Client: Which residue stands out at this site on CheW, the Clostridiaceae chemotaxis protein?

Consultant: A loop arginine, which the starting antibody Fv contacts with both its heavy chain (HC) and light chain (LC). All structures and binding effects here are computed, not measured.

Client: The target is: MQIVVFQLGEEKYAIETSKVQGIEKMANITKVPRAHQSIKGLINLRGSIISVIDPYEILGISAKERLSENIIIIDIESEILGIIVDKVAEVVEIENHHIKNVSISKGSEDLYIKGTINMGDHLVTLINIEALLNIEV

The starting Fv is: VH: QVQLQESGPGLVKPSQTLSLTCSFSGFSLSTSLNAVGWIRQPSGKGLEWLAYIFFNDQAYYNPSLKSRLTISKDTSKNQVSLKITSVTAADTAVYFCARVYVLNTDYWGQGTLVTVSS VL: DIQMTQSTSSLSASVGDRVTITCRASQRVDIFLAWYQQKPGKAVKLLIYYANILQSGVPSRFSGSGSGTDYTLTISSLQQEDFATYFCQQNAGDTATFGQGTKLEIK

Predicted structure:
């Protein structure tokens, strides 16, 4: 499977490229009134209005200092959303047997994690992006 | 399939507290993307937002009614409740619960009629 | 707070007609406008969000237009099932508010 590897804080995460429509540079964000803090706002991407989400809030990561260089555009079941990441590091092919599955604890953040991938010099956490975005498939 | 269903008392006497429960399925209040809230419609009149609540108890209330409204959730039961204190005949309406997905009120229940009468 | 005005409370039309329903905001709401359809005894249905984006499952004969304060819902070729009441809603202010509604009736 092919994955997009990105950074949030000091950790690396990934999502399957099959769920990714594109990777964009950070853009001007129009704030959305009366929304949860994890909803950063809206962007206009070539005429399409896209909601942009902050995964730090959903994953419970402390966000004292942020790079916020990229927006990953997700397309799932006709839901098109952007997620703000610190930086997209790479797009890489991996084999499924290299993914160490994670036992899911009920009611925990582990519901958003499919597994971990050992890249040799660092670990990458594979995200269940549908669960993270609360999209039924 | 997202579904929401309202449950309420039907009839409430003036000065009492109106309590409503929304049971929902097809999504959960587990992230900031979803809120569940309440809209009402008096007979032959327009729609009025009351309140909505997120998974972490962050909530937004209609300012003109805020002093009488309390919204709460029970995530384990997929339920959201609304209380309206000191009701009058002006609170007679059909009450809808609805999902808010990133500001978009995309799914509504069918509504429940509440009548405030002596 | 932002008031939404639908100046037409009732509109008569025939199947096949092109219908426009208008909505005016007391202040700029820009893209923060939605359109809903309400039929008696049925759940309210979202038609249009962010002023002009069609909700999934809504027929393409529905479209939204406008910016700033003035907005229009258009039904390009009216069908029997489109006779209903239509509401606009703003999401820019301190509270989301609705227009009074426009009832679309069979001529």

Consultant: Numbering runs sequentially along each chain, and residues without HC or LC belong to CheW.

Client: The first trial is LC A96Q, where the alanine grazes Arg34. What is the net effect on binding?

Consultant: None is predicted. Glutamine also only brushes Arg34, so its extra reach seems to offer little. The start remains the incumbent, our best design so far.

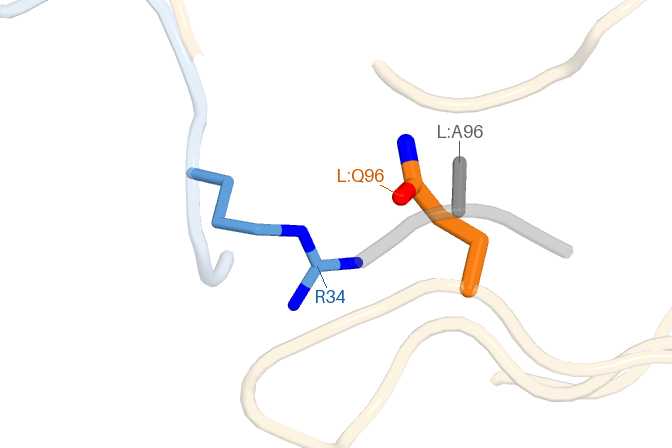
LC A96Q beside Arg34, with the old side chain gray, the new one orange and target residues blue. Dashes in these pictures mark polar contacts in a single prediction; only those that persist from model to model count as bonds in the text.

Client: LC Ile53 rests against Ile49. What is expected of LC I53W?

Consultant: Binding is likely comparable, so the incumbent stays. Tryptophan spreads across Gly47, Ser48 and Ile49, but HC contacts shift, with losses at Ile39 and Leu133 that may offset the gain.

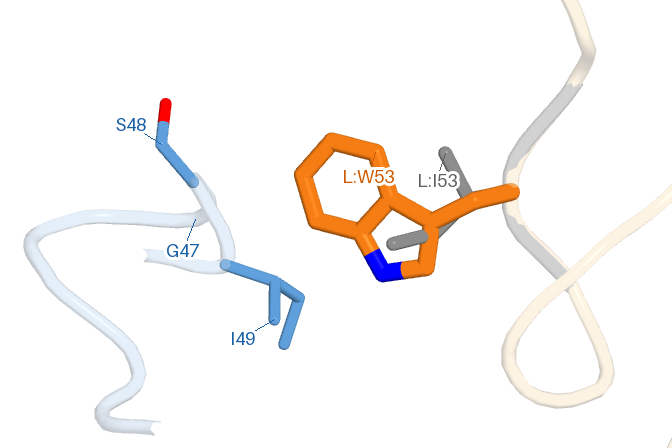
LC I53W with Gly47, Ser48 and Ile49, the old binder overlaid on the new pose.

Client: HC F54L + LC A96R replaces a ring against His36 and that alanine near Arg34. Better or worse?

Consultant: Predicted worse, with no reliable pose to inspect. Losing the ring or bringing a positive charge near Arg34 could each hurt.

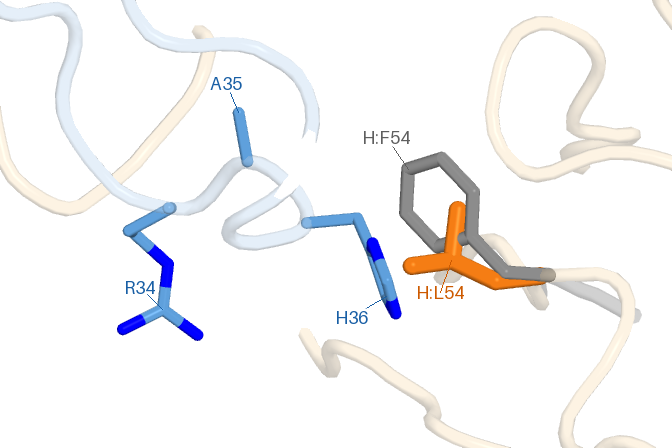
HC F54L with Arg34, Ala35 and His36.

Client: I need something at least as good as the incumbent. Does HC G26A, at a glycine skimming Glu136, clear that bar?

Consultant: It matches the incumbent in the predictions, without replacing it. Alanine's contact is just as faint, suggesting a peripheral position.

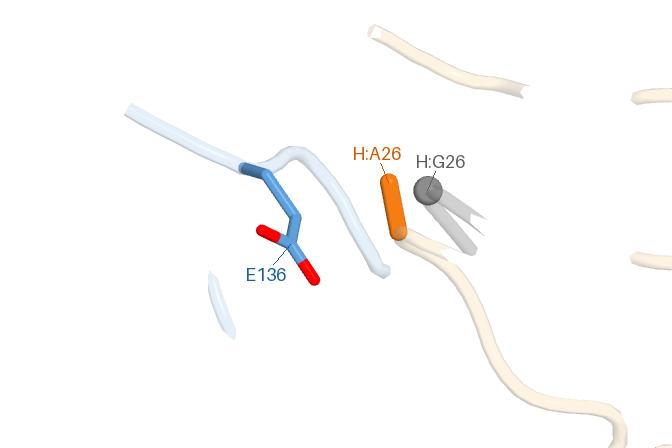
HC G26A beside Glu136.

Client: HC Val102, in CDR-H3, sits against Ile39. What is the net effect of HC V102F?

Consultant: A predicted loss in binding. No dependable pose emerges, but the ring may be too bulky for the space valine fills.

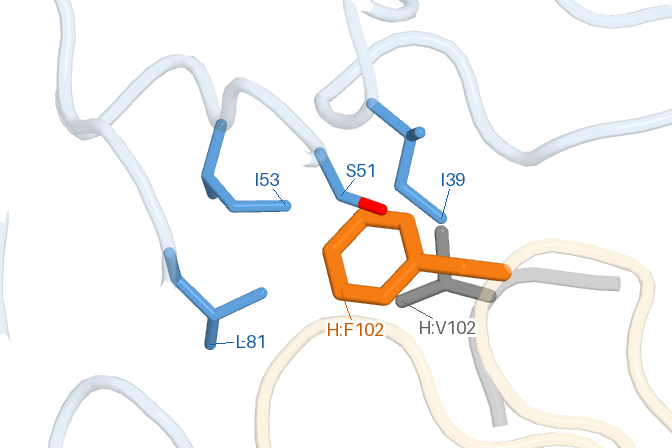
HC V102F overlaid on the earlier pose, with Ile39, Ser51, Ile53 and Leu81.

Client: HC N34Q+V102W changes that valine and an asparagine that just reaches the target's Asn134. What should I expect?

Consultant: Likely impaired binding, again with an uncertain pose. Crowding would fit both aromatic replacements at HC 102, although the glutamine may contribute here.

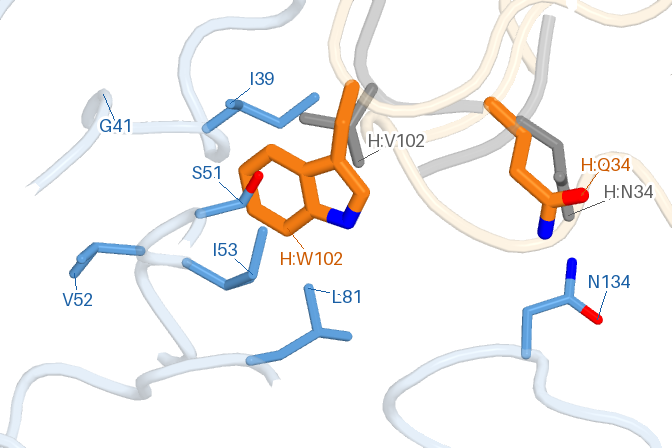
HC N34Q+V102W overlaid on the earlier pose, with target residues including Ile39, Ile53, Leu81 and Asn134.

Client: HC Leu103 lies against Val32 and Pro33. Would HC L103N bind better or worse?

Consultant: Far better, by prediction, and it becomes the incumbent. Asparagine keeps the Val32 contact and hydrogen-bonds to the Pro33 backbone, while HC Tyr52 gains packing against Arg34. The amide probably satisfies a carbonyl that leucine can only cover.

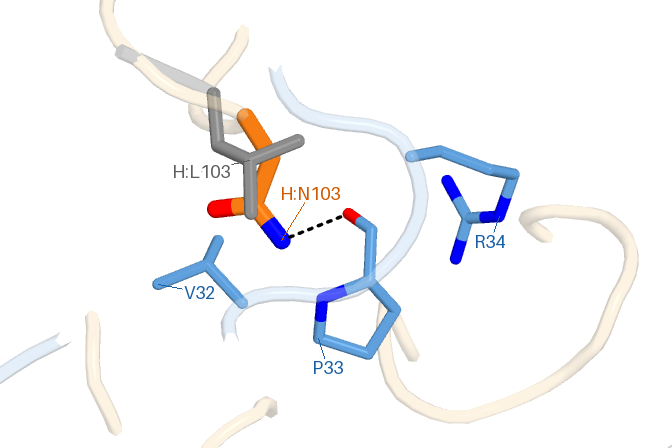
HC L103N with Val32, Pro33 and Arg34.

Client: HC Asn56 touches His36 and hydrogen-bonds to it. Does HC N56S measure up to the new incumbent?

Consultant: Yes, it is predicted to surpass it, and is carried forward. Serine keeps both interactions, while HC Gln58 loses its hydrogen bond to His36. These contacts don't explain the gain.

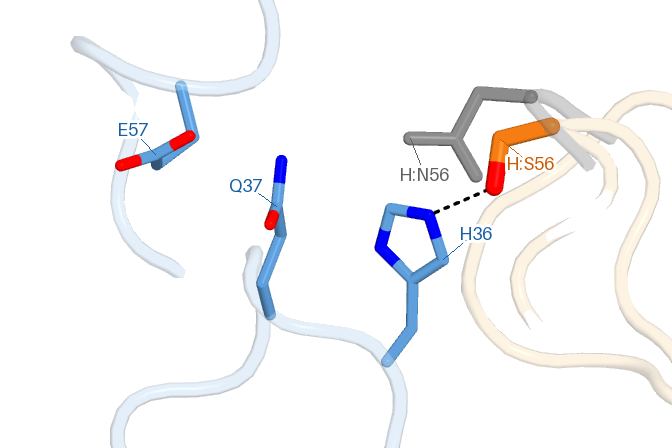
HC N56S with His36, Gln37 and Glu57.

Client: HC Thr31 contacts Leu133 and Asn134, while HC Ser32 touches His36 and hydrogen-bonds to Ser38. What does HC T31S+S32P do overall?

Consultant: It brings a predicted gain in binding, and both mutations join the incumbent. HC Ser31 hydrogen-bonds to the Leu133 backbone and still touches Asn134. HC Pro32 gives up the Ser38 bond but nestles against His36, Ile58 and Leu133. Proline may suit that largely nonpolar patch and stiffen CDR-H1, though neither mutation can take sole credit.

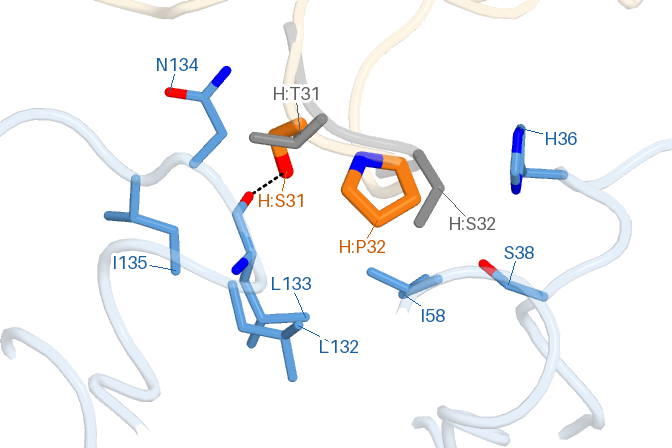
HC T31S+S32P with target residues including His36, Ser38, Ile58, Leu133 and Asn134.

Client: HC Tyr101 now leans on Glu79 and hydrogen-bonds to it, and LC Ile31 grazes Leu42. What is the outlook for HC Y101G + LC I31A?

Consultant: Binding is likely greatly impaired. Neither new residue holds a lasting contact, and HC interactions with Leu133, Leu81 and Ala35 are lost too. Removing the tyrosine sacrifices more contact, and glycine may loosen CDR-H3, but this trial cannot apportion blame.

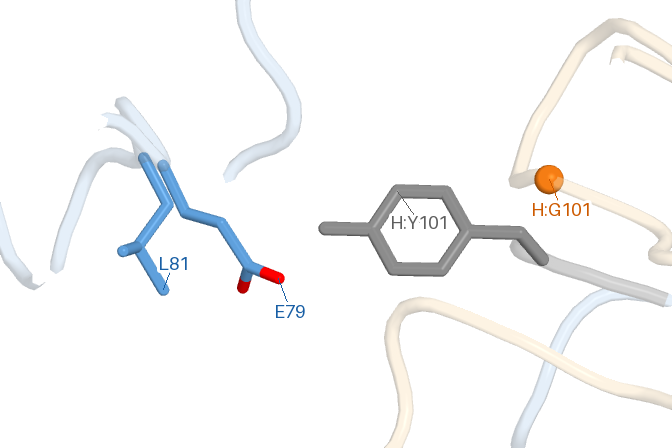
HC Y101G with Glu79 and Leu81.

Client: HC Ser28 sits against Glu136. Is HC S28T better or worse?

Consultant: Neither; predicted binding is about the same, so serine stays. Threonine hydrogen-bonds to Asn134 through backbone and side chain, while HC Gln58 loses its bond to the Ala35 backbone. The new bonds may do little more than replace bonds to water.

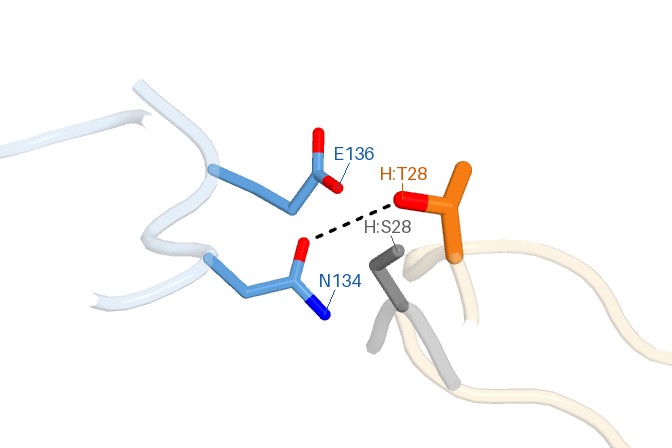
HC S28T with Asn134 and Glu136.

Client: HC S28Y + LC F32E changes that serine and a phenylalanine covering Thr30, Val32, Pro33 and Leu42. Does it meet the incumbent's standard?

Consultant: No, it is predicted to fall short. The tyrosine finds no stable contact, and glutamate only skims Val32 and Leu42. A charge probably suits this nonpolar patch poorly, though the mutations come together.

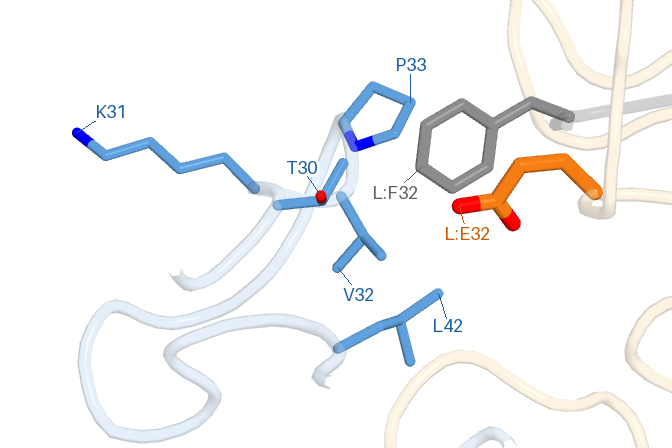
LC F32E with Thr30, Lys31, Val32, Pro33 and Leu42.

Client: HC S28Y+P32M replaces the serine by Glu136 and the proline against His36, Ile58 and Leu133. What is the net effect?

Consultant: No net change is predicted, and the incumbent stands. Tyrosine meets Glu136, and methionine keeps proline's partners while adding the target's Ile53. Hydrogen bonds from HC Ser31 and HC Ser56 disappear, perhaps cancelling the extra packing. Tolerance of tyrosine here points toward LC F32E in the previous loss, without proving it.

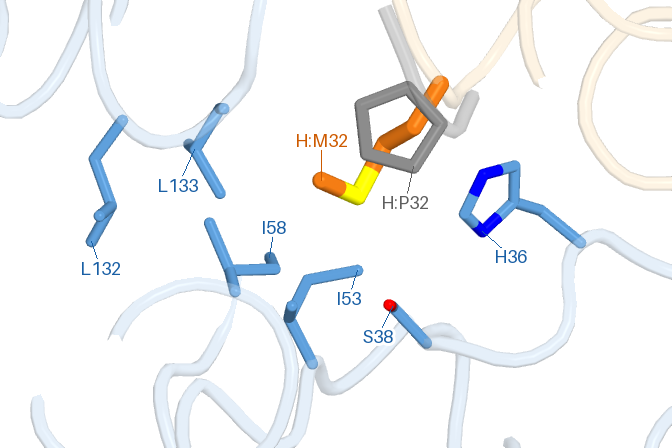
HC P32M with target residues including His36, Ile53, Ile58 and Leu133.

Client: HC Leu33 contacts Leu81, and HC Phe54 lies over Ala35 and His36. Would HC L33I+F54Y bind better or worse?

Consultant: Worse, by prediction. Tyrosine keeps the ring's contacts and adds a hydrogen bond to the His36 backbone, but isoleucine only brushes Ile39, Ile53, Leu81 and Ile135. Branching nearer the backbone may spoil its fit, or burying the tyrosine hydroxyl may cost more than the bond returns.

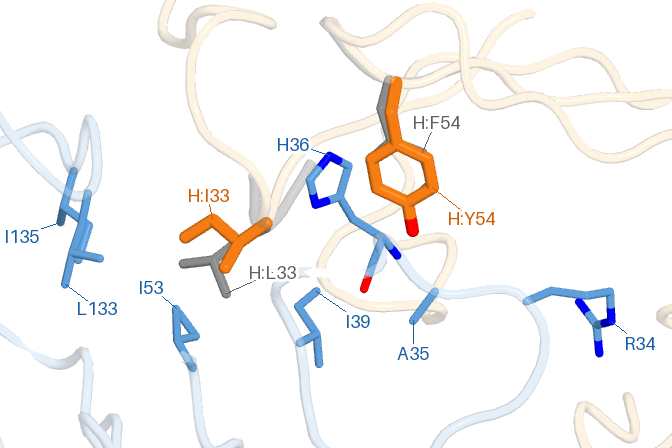
HC L33I+F54Y with target residues including Ala35, His36, Ile39, Ile53 and Ile135.

Client: Which design ranks highest overall?

Consultant: HC T31S+S32P+N56S+L103N, with LC unchanged. It has a confidently modelled interface and is predicted to bind far better than the start.

Its sequence is: VH: QVQLQESGPGLVKPSQTLSLTCSFSGFSLSSPLNAVGWIRQPSGKGLEWLAYIFFSDQAYYNPSLKSRLTISKDTSKNQVSLKITSVTAADTAVYFCARVYVNNTDYWGQGTLVTVSS VL: DIQMTQSTSSLSASVGDRVTITCRASQRVDIFLAWYQQKPGKAVKLLIYYANILQSGVPSRFSGSGSGTDYTLTISSLQQEDFATYFCQQNAGDTATFGQGTKLEIK

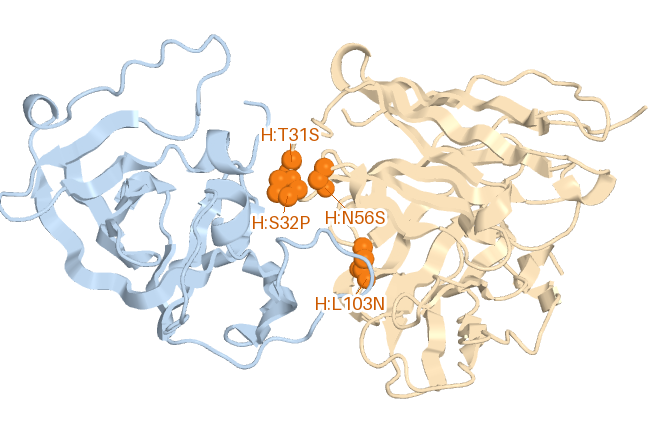
The final complex, with CheW pale blue, the binder pale orange and side chains that differ from the start as orange spheres.

Client: So what does this target want from a binder?

Consultant: The predictions favor a polar grip on the loop from Pro33 to Gln37. LC Asn91, LC Gly93 and LC Asp94 offer their backbones to Arg34, and a small serine at HC 56 bonds to His36. HC Asn103, HC Tyr52, HC Tyr60 and HC Gln58 hydrogen-bond to the loop's own backbone, with the amide at HC 103 giving the largest gain.

Around that grip, they favor aromatic rings at LC 32, HC 54 and HC 101, compact valine at HC 102, and serine at HC 31 beside nonpolar residues at HC 32 and HC 33. They argue against aromatic bulk at HC 102. On the weaker evidence of paired mutations, they also discourage removing those rings, placing glutamate at LC 32 or arginine at LC 96, and combining isoleucine at HC 33 with tyrosine at HC 54.